Designing a minibinder against a Microbacteriaceae nucleotidyltransferase domain-containing protein

Target sequence: MSEVVFSTVHGSRLYGFAHEGSDHDVFVVTDSHSRRVKHTITPDGIDTTEIGIWRFLQLALSGSHQSVEAVFSPVKVWGPAGDRYRSLIAGIQVGGPEVFDKYERTIRKFCYGDYKKRRHAARLYVNLIQLRRRSSITPALDPELISFCDIVASTLSGDDLARELDVYKPKEASA

Starting binder: QAPTLEIEYEVDDDDDDDDDFTQFDIMEVKEEYLRLAKSGSGSPEEIVRRAEALFDRIRRRRRRR

Co-folded model of the target and the binder:
Amino acid sequence: MSEVVFSTVHGSRLYGFAHEGSDHDVFVVTDSHSRRVKHTITPDGIDTTEIGIWRFLQLALSGSHQSVEAVFSPVKVWGPAGDRYRSLIAGIQVGGPEVFDKYERTIRKFCYGDYKKRRHAARLYVNLIQLRRRSSITPALDPELISFCDIVASTLSGDDLARELDVYKPKEASA
Amino acid sequence: QAPTLEIEYEVDDDDDDDDDFTQFDIMEVKEEYLRLAKSGSGSPEEIVRRAEALFDRIRRRRRRR
């Protein structure tokens, strides 16, 4: 069994969308060279994602939003392997044209989903603004930004939401 | 008590967006698993088997595209 580098809550409890319910999302990084991701979901709704440190870093630096959010989580719990990687993780900056483009593609995909996905699109848009300005994010949203996410997700969807979040890409004609 | 669902996968390096699509696949499978676990339909092993089969089917359909 690979030793834990760190764990963190993620998902709605990290962003500030949390409400009553049993769902807990946990992200666990292990001292492993495995490239496989393991998802474990209990019947009471605890959802754990496990990933090895090297694959995690690769995904974070390429703009994979769940890994980026874990890098910048203020509520990491460091495990037995934490001392080995703490300084490396603390120094990470995330940005650049490829990362911004990746975030835009992710946001666009969420725009065409249900309410929950559209709320995530808005949240990721806020995070993208942070990445452009300072190469880091603050995953927890203040109340004004939570209200923004709820409002746009409740009132806009699809192309209209994608336009609002500046990620609209017209569909090209098919043959 | 329904058993824990475990899904293991690798994000495809050749598709920059595979992580997002896999995330959507996982969201769909999680909703179905929790629905089955709450309803009590079928044996514990059958609930997990159906959720795993759903994940495999969604990923095959998506990659076939």

Nothing here was measured: all structures and binding effects are computational predictions.

Step 1. The starting binder, our template, received D20→E and Q23→L and came out about level in the prediction. Its helix residue D20 had formed salt bridges with target K102 and K109; the longer glutamate hydrogen-bonded to target H65 instead. Leucine still lay against target Q66 but lost the glutamine's hydrogen bond to H65. One polar contact may have compensated for another, and the template stayed.

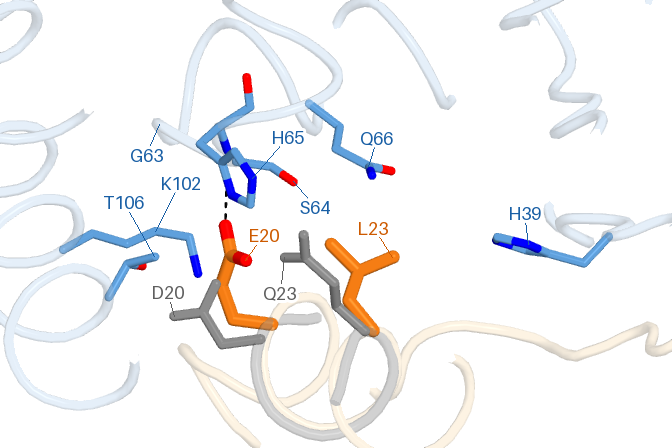
D20→E and Q23→L near target H65, Q66, K102 and T106, with old side chains gray, new ones orange and target residues blue. Only one of the repeated predictions is pictured each time, with dashes for its possible hydrogen bonds; some don't hold up in repeat predictions, and the text doesn't count them.

Step 2. D19→T with Y33→E ranked far lower. The model could no longer place the binder reliably. In the template's helix, D19 had hydrogen-bonded to target S64 and paired with K102, while Y33 rested on target I41, T42 and P43. Losing either the charge or the ring could have been responsible.

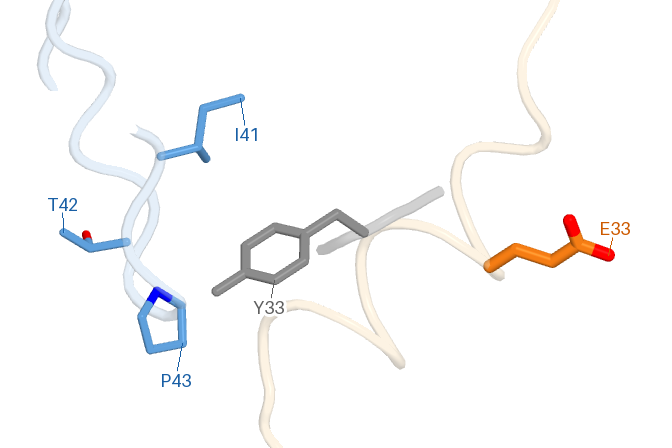
Y33→E, laid onto the template's pose, beside target I41, T42 and P43.

Step 3. E10→D and D20→N scored far below the template. In the binder's loop, the shorter acid switched its salt bridge from target R35 to R36. Asparagine at 20 kept the hydrogen bond to target T106 but, being neutral, lost both lysine salt bridges. Unlike the earlier glutamate, it gained no bond to H65, which may have mattered.

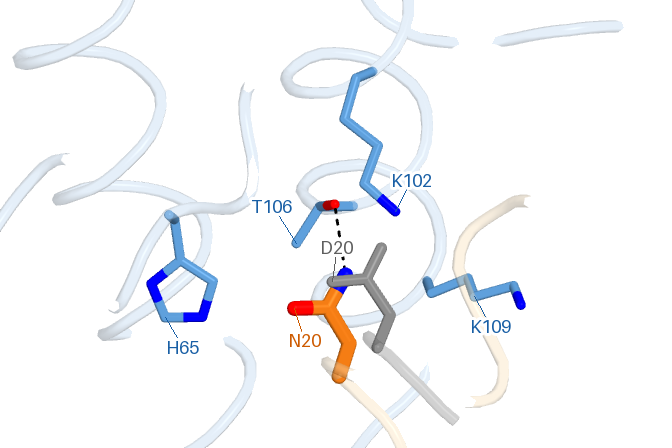
D20→N with target H65, K102, T106 and K109.

Step 4. E6→S with M27→I was predicted to be tolerated, without a gain, so the template stood. On the binder's strand, serine gave up a salt bridge with target K38 and packing against K38 and T40. In the helix, M27 had only grazed target K117, and isoleucine found no lasting partner. Neither original side chain seemed essential.

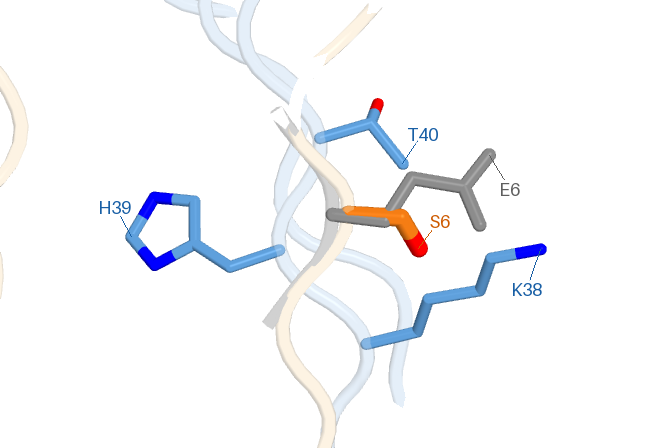
E6→S beside target K38, H39 and T40.

Step 5. L5→V and Y33→M came out far behind in the prediction. No dependable binding pose emerged. Both original residues had leaned on target I41, with L5 also joining it through a backbone hydrogen bond between strands. A shorter side chain and a missing ring may have left this hydrophobic spot poorly covered.

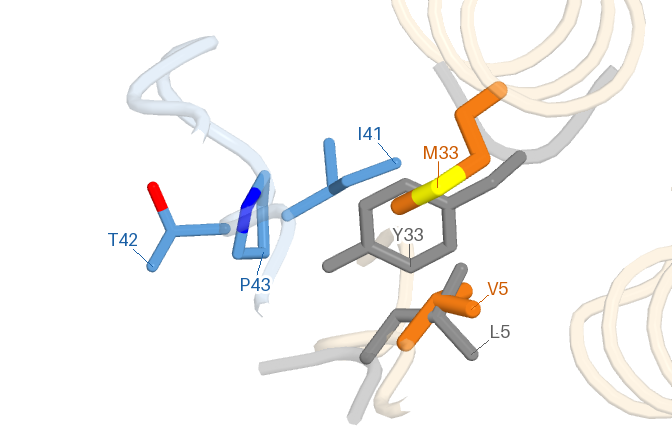
L5→V and Y33→M with target I41, T42 and P43.

Step 6. F21→M with L34→Y ranked about even and was not adopted. Methionine lay against target K109 as phenylalanine had, suggesting that this helix position needed no ring. Tyrosine at 34 stayed against target G45 and traded P43 for I41, preserving a largely nonpolar contact.

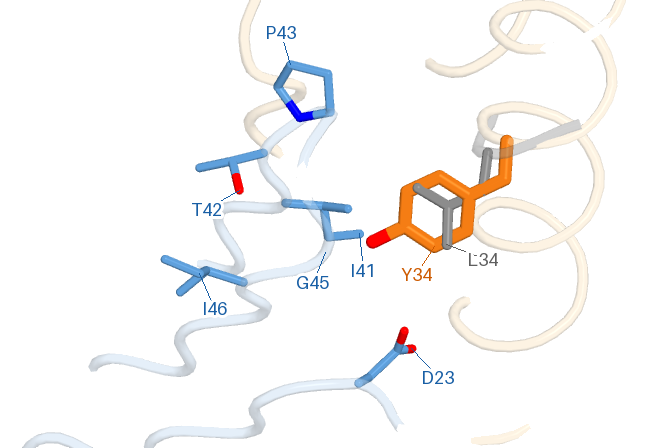
L34→Y near target I41, P43 and G45.

Step 7. M27→G and L34→H were predicted to be severely damaging. Histidine only skimmed the target's P43 and G45, where leucine had packed. The binder shifted, and its D17 lost target R105 while its D19 lost the bond to S64. Glycine removed little direct contact but may have loosened the helix; histidine may also have been too polar.

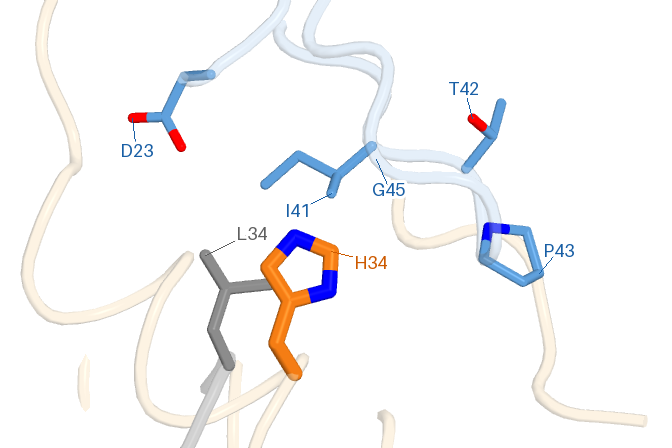
L34→H near target I41, T42, P43 and G45.

Step 8. Y9→R with F24→W ranked much lower. Arginine preserved the strand's backbone bond to target V37 and added a hydrogen bond to H39, but binder E10 lost its salt bridge with R35. F24 had nestled against target K109, F110 and K117; tryptophan left K109 and reached H120. Either the larger ring or extra positive charge near a basic surface could have hurt.

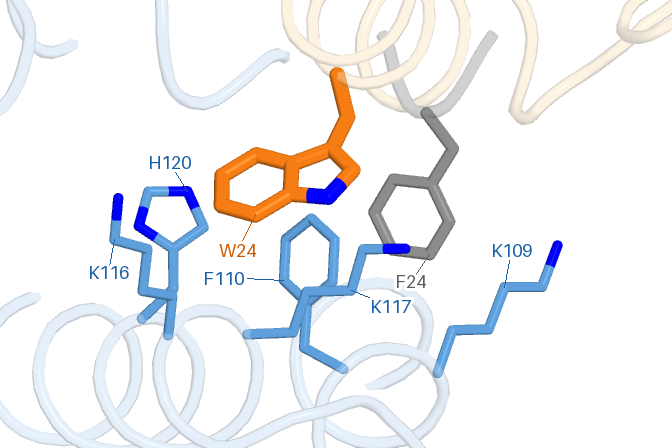
F24→W among target K109, F110, K117 and H120.

Step 9. T4→Q and Y33→N scored far below the template. The binder's placement became uncertain. Its loop residue T4 had only brushed target residues 40 to 43, whereas Y33 had packed firmly there. Every replacement of Y33 had now coincided with an unreliable pose, which implicated the tyrosine, although it was never mutated alone.

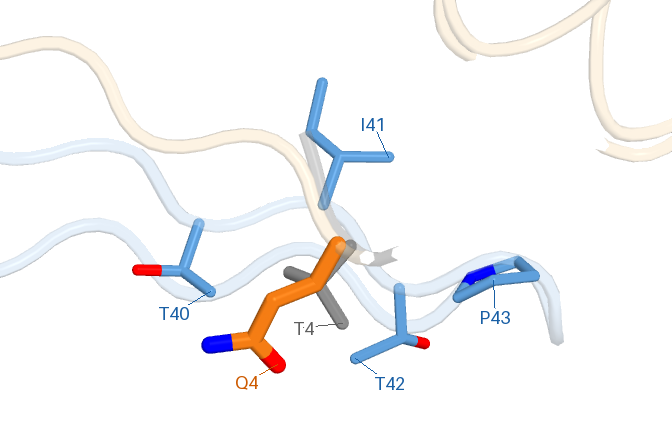
T4→Q beside target T40, I41, T42 and P43.

Step 10. T4→S with Q23→N fell far behind in the prediction. Serine stayed as peripheral as threonine. Asparagine, a carbon shorter than glutamine, kept no stable contact with target H65 or Q66, and the binder lost the salt bridges from D17 to R105 and from D20 to K102. Insufficient reach at 23 was a plausible cause.

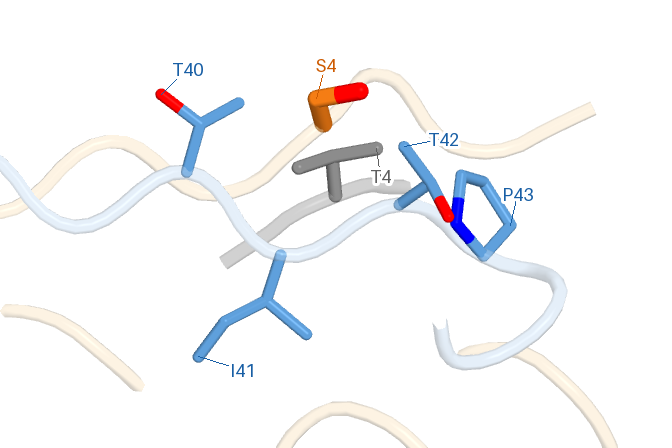
T4→S beside target T40, I41, T42 and P43.

Step 11. Q23→L with F24→E was predicted to be highly damaging. Glutamate made only glancing contact with target F110 and K117, while leucine moved over to F110 and H120. Binder D20 also lost its bonds to target K102 and T106. Since L23 had been tolerated in step 1, suspicion fell on F24→E: despite its lysines, this patch seemed to want a nonpolar ring.

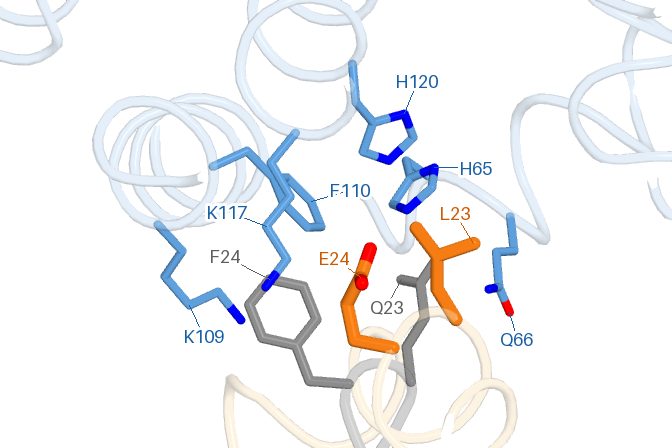
Q23→L and F24→E with target H65, Q66, K109, F110, K117 and H120.

Step 12. I7→W and D20→G ranked far lower. Tryptophan kept the strand's backbone bond to target H39 and added packing on H39 and I41. Glycine, however, surrendered both salt bridges and the bond to target T106, and binder D17 lost R105 and K109. The extra packing probably could not offset this stripping of the acidic cluster.

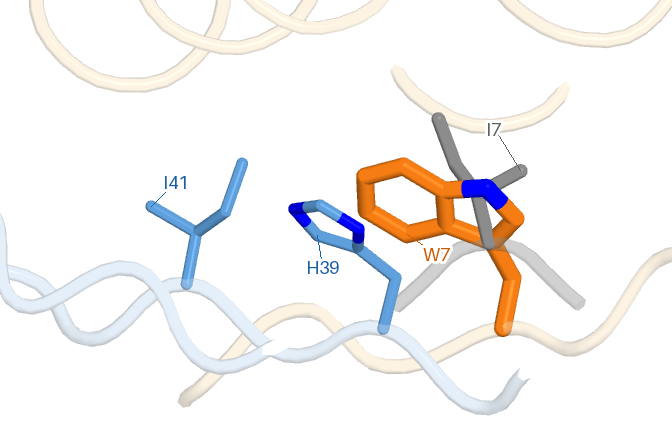
I7→W beside target H39 and I41.

Step 13. D16→P with A37→V came out ahead in the prediction and became the template. In the loop before the binder's helix, D16 had hardly reached target K102 and R105; with proline, the backbone hydrogen-bonded to K102. Further along the helix, valine packed against target P43, which alanine had only grazed. Binder D19 and D20 settled against target S64, though D17 and D20 lost contact with K109. A stiffer loop, fuller packing or both may have helped.

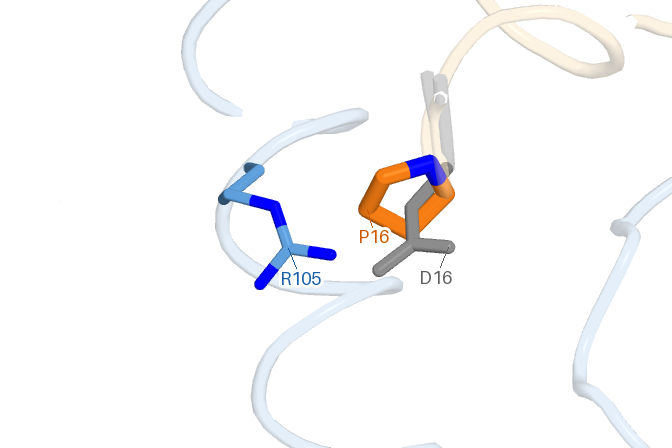
D16→P near target R105.

Step 14. D20→E and Q23→L, now on the new template, ranked about the same and were left behind. Glutamate kept the hydrogen bonds to target H65 that D20 made in this background, but lost those to T106 and the salt bridge with K102. Leucine retained only packing on target Q66. A new salt bridge from binder E31 to target K117 may have offset these losses.

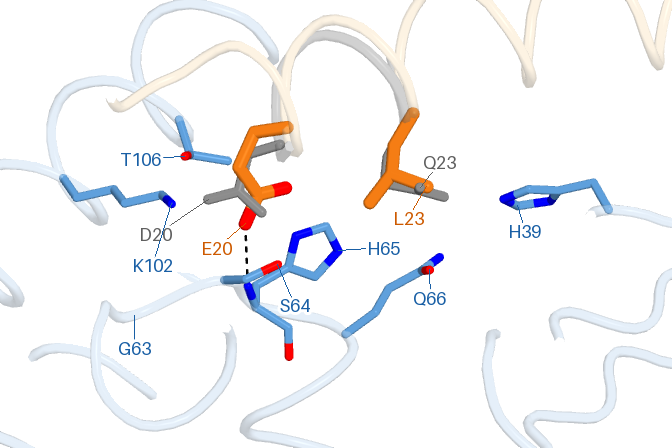
D20→E and Q23→L near target S64, H65, Q66, K102 and T106.

Step 15. D20→E with I26→V scored level with the template, which was retained. Glutamate again held target H65 and gave up K102. The smaller valine still rested on target H39, and binder Y9 gained contact there too. Either acid thus appeared workable at 20.

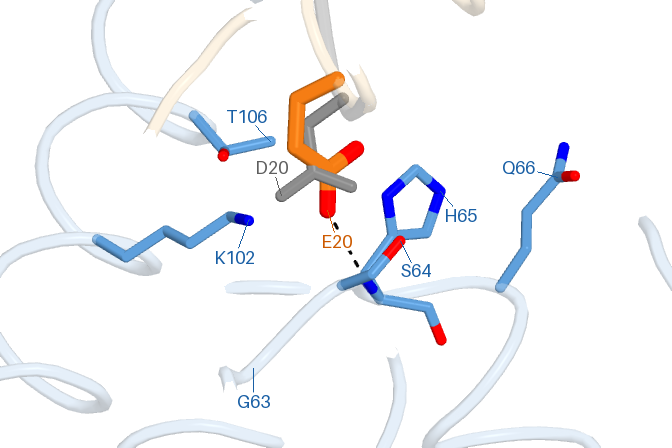
D20→E near target S64, H65, K102 and T106.

Step 16. A2→V and L5→I were predicted to be neutral, leaving the template unchanged. Position 2 remained at the fringe of target P43. Isoleucine reproduced leucine's backbone bond and packing with target I41, so branching near the backbone seemed acceptable at 5.

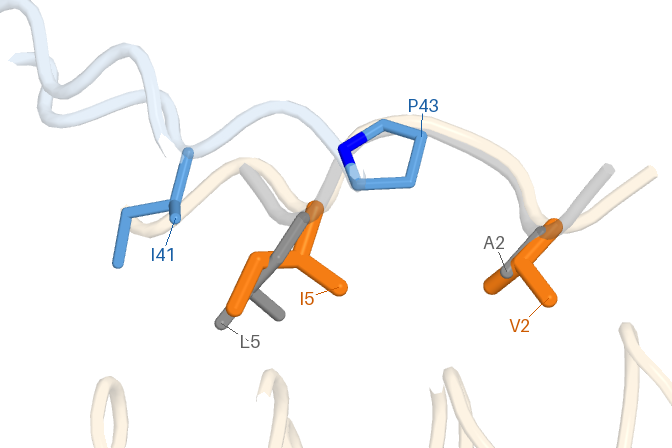
L5→I and A2→V with target I41 and P43.

Step 17. P3→G with V11→L scored above the template and replaced it. Like proline, glycine scarcely met target P43. In the loop after the binder's strand, V11 had made a backbone hydrogen bond to target R55; the longer leucine packed against L59 instead. Binder D17 and D20 regained target K109, while P16 lost its bond to K102. The hydrophobic contact was an appealing explanation, but the two mutations were not separated.

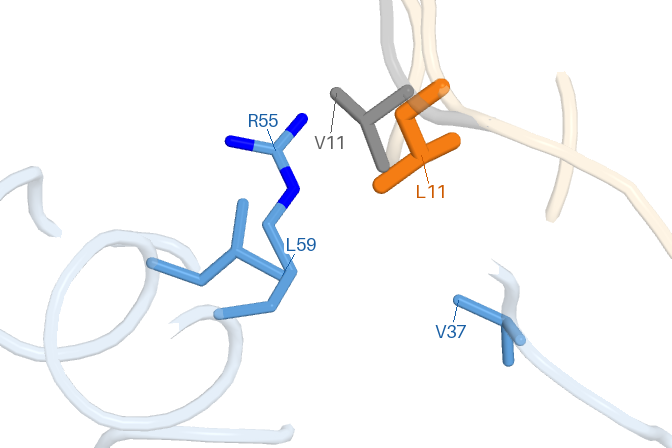
V11→L with target V37, R55 and L59.

That design was the best overall. It carried P3→G, V11→L, D16→P and A37→V, ranked far above the starting binder, and had a confidently predicted interface.

Final binder: QAGTLEIEYELDDDDPDDDDFTQFDIMEVKEEYLRLVKSGSGSPEEIVRRAEALFDRIRRRRRRR

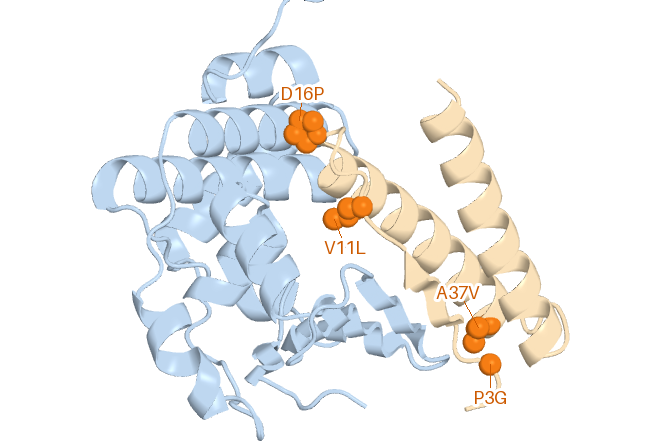
The final complex, with the target pale blue, the binder pale orange and side chains that differ from the start as orange spheres.

So what did this target want? The predictions favored a binder strand pairing through the backbones of residues 5, 7 and 9 with target I41, H39 and V37. Around target I41 to G45, they favored leucine or isoleucine at 5, tyrosine at 33, leucine or tyrosine at 34, and valine at 37. Elsewhere, the preferred nonpolar contacts were binder L11 on target L59 and binder F24 on target K109, F110 and K117.

The target's basic surface was matched by acids: binder E8, E10 and D13 faced R35, R36 and R55, while D17, D19 and D20 faced K102, R105 and K109. Proline suited the loop just before D17, position 20 took either acid, and 23 took glutamine or, alongside E20, leucine. Binder K30 answered the target's acidic D23, D25 and D47.

Because mutations came in pairs, individual blame remained an inference. Still, the predictions argued against replacing binder Y33 or F24, removing the charge at 19 or 20, shortening Q23, or putting glycine at 27 with histidine at 34.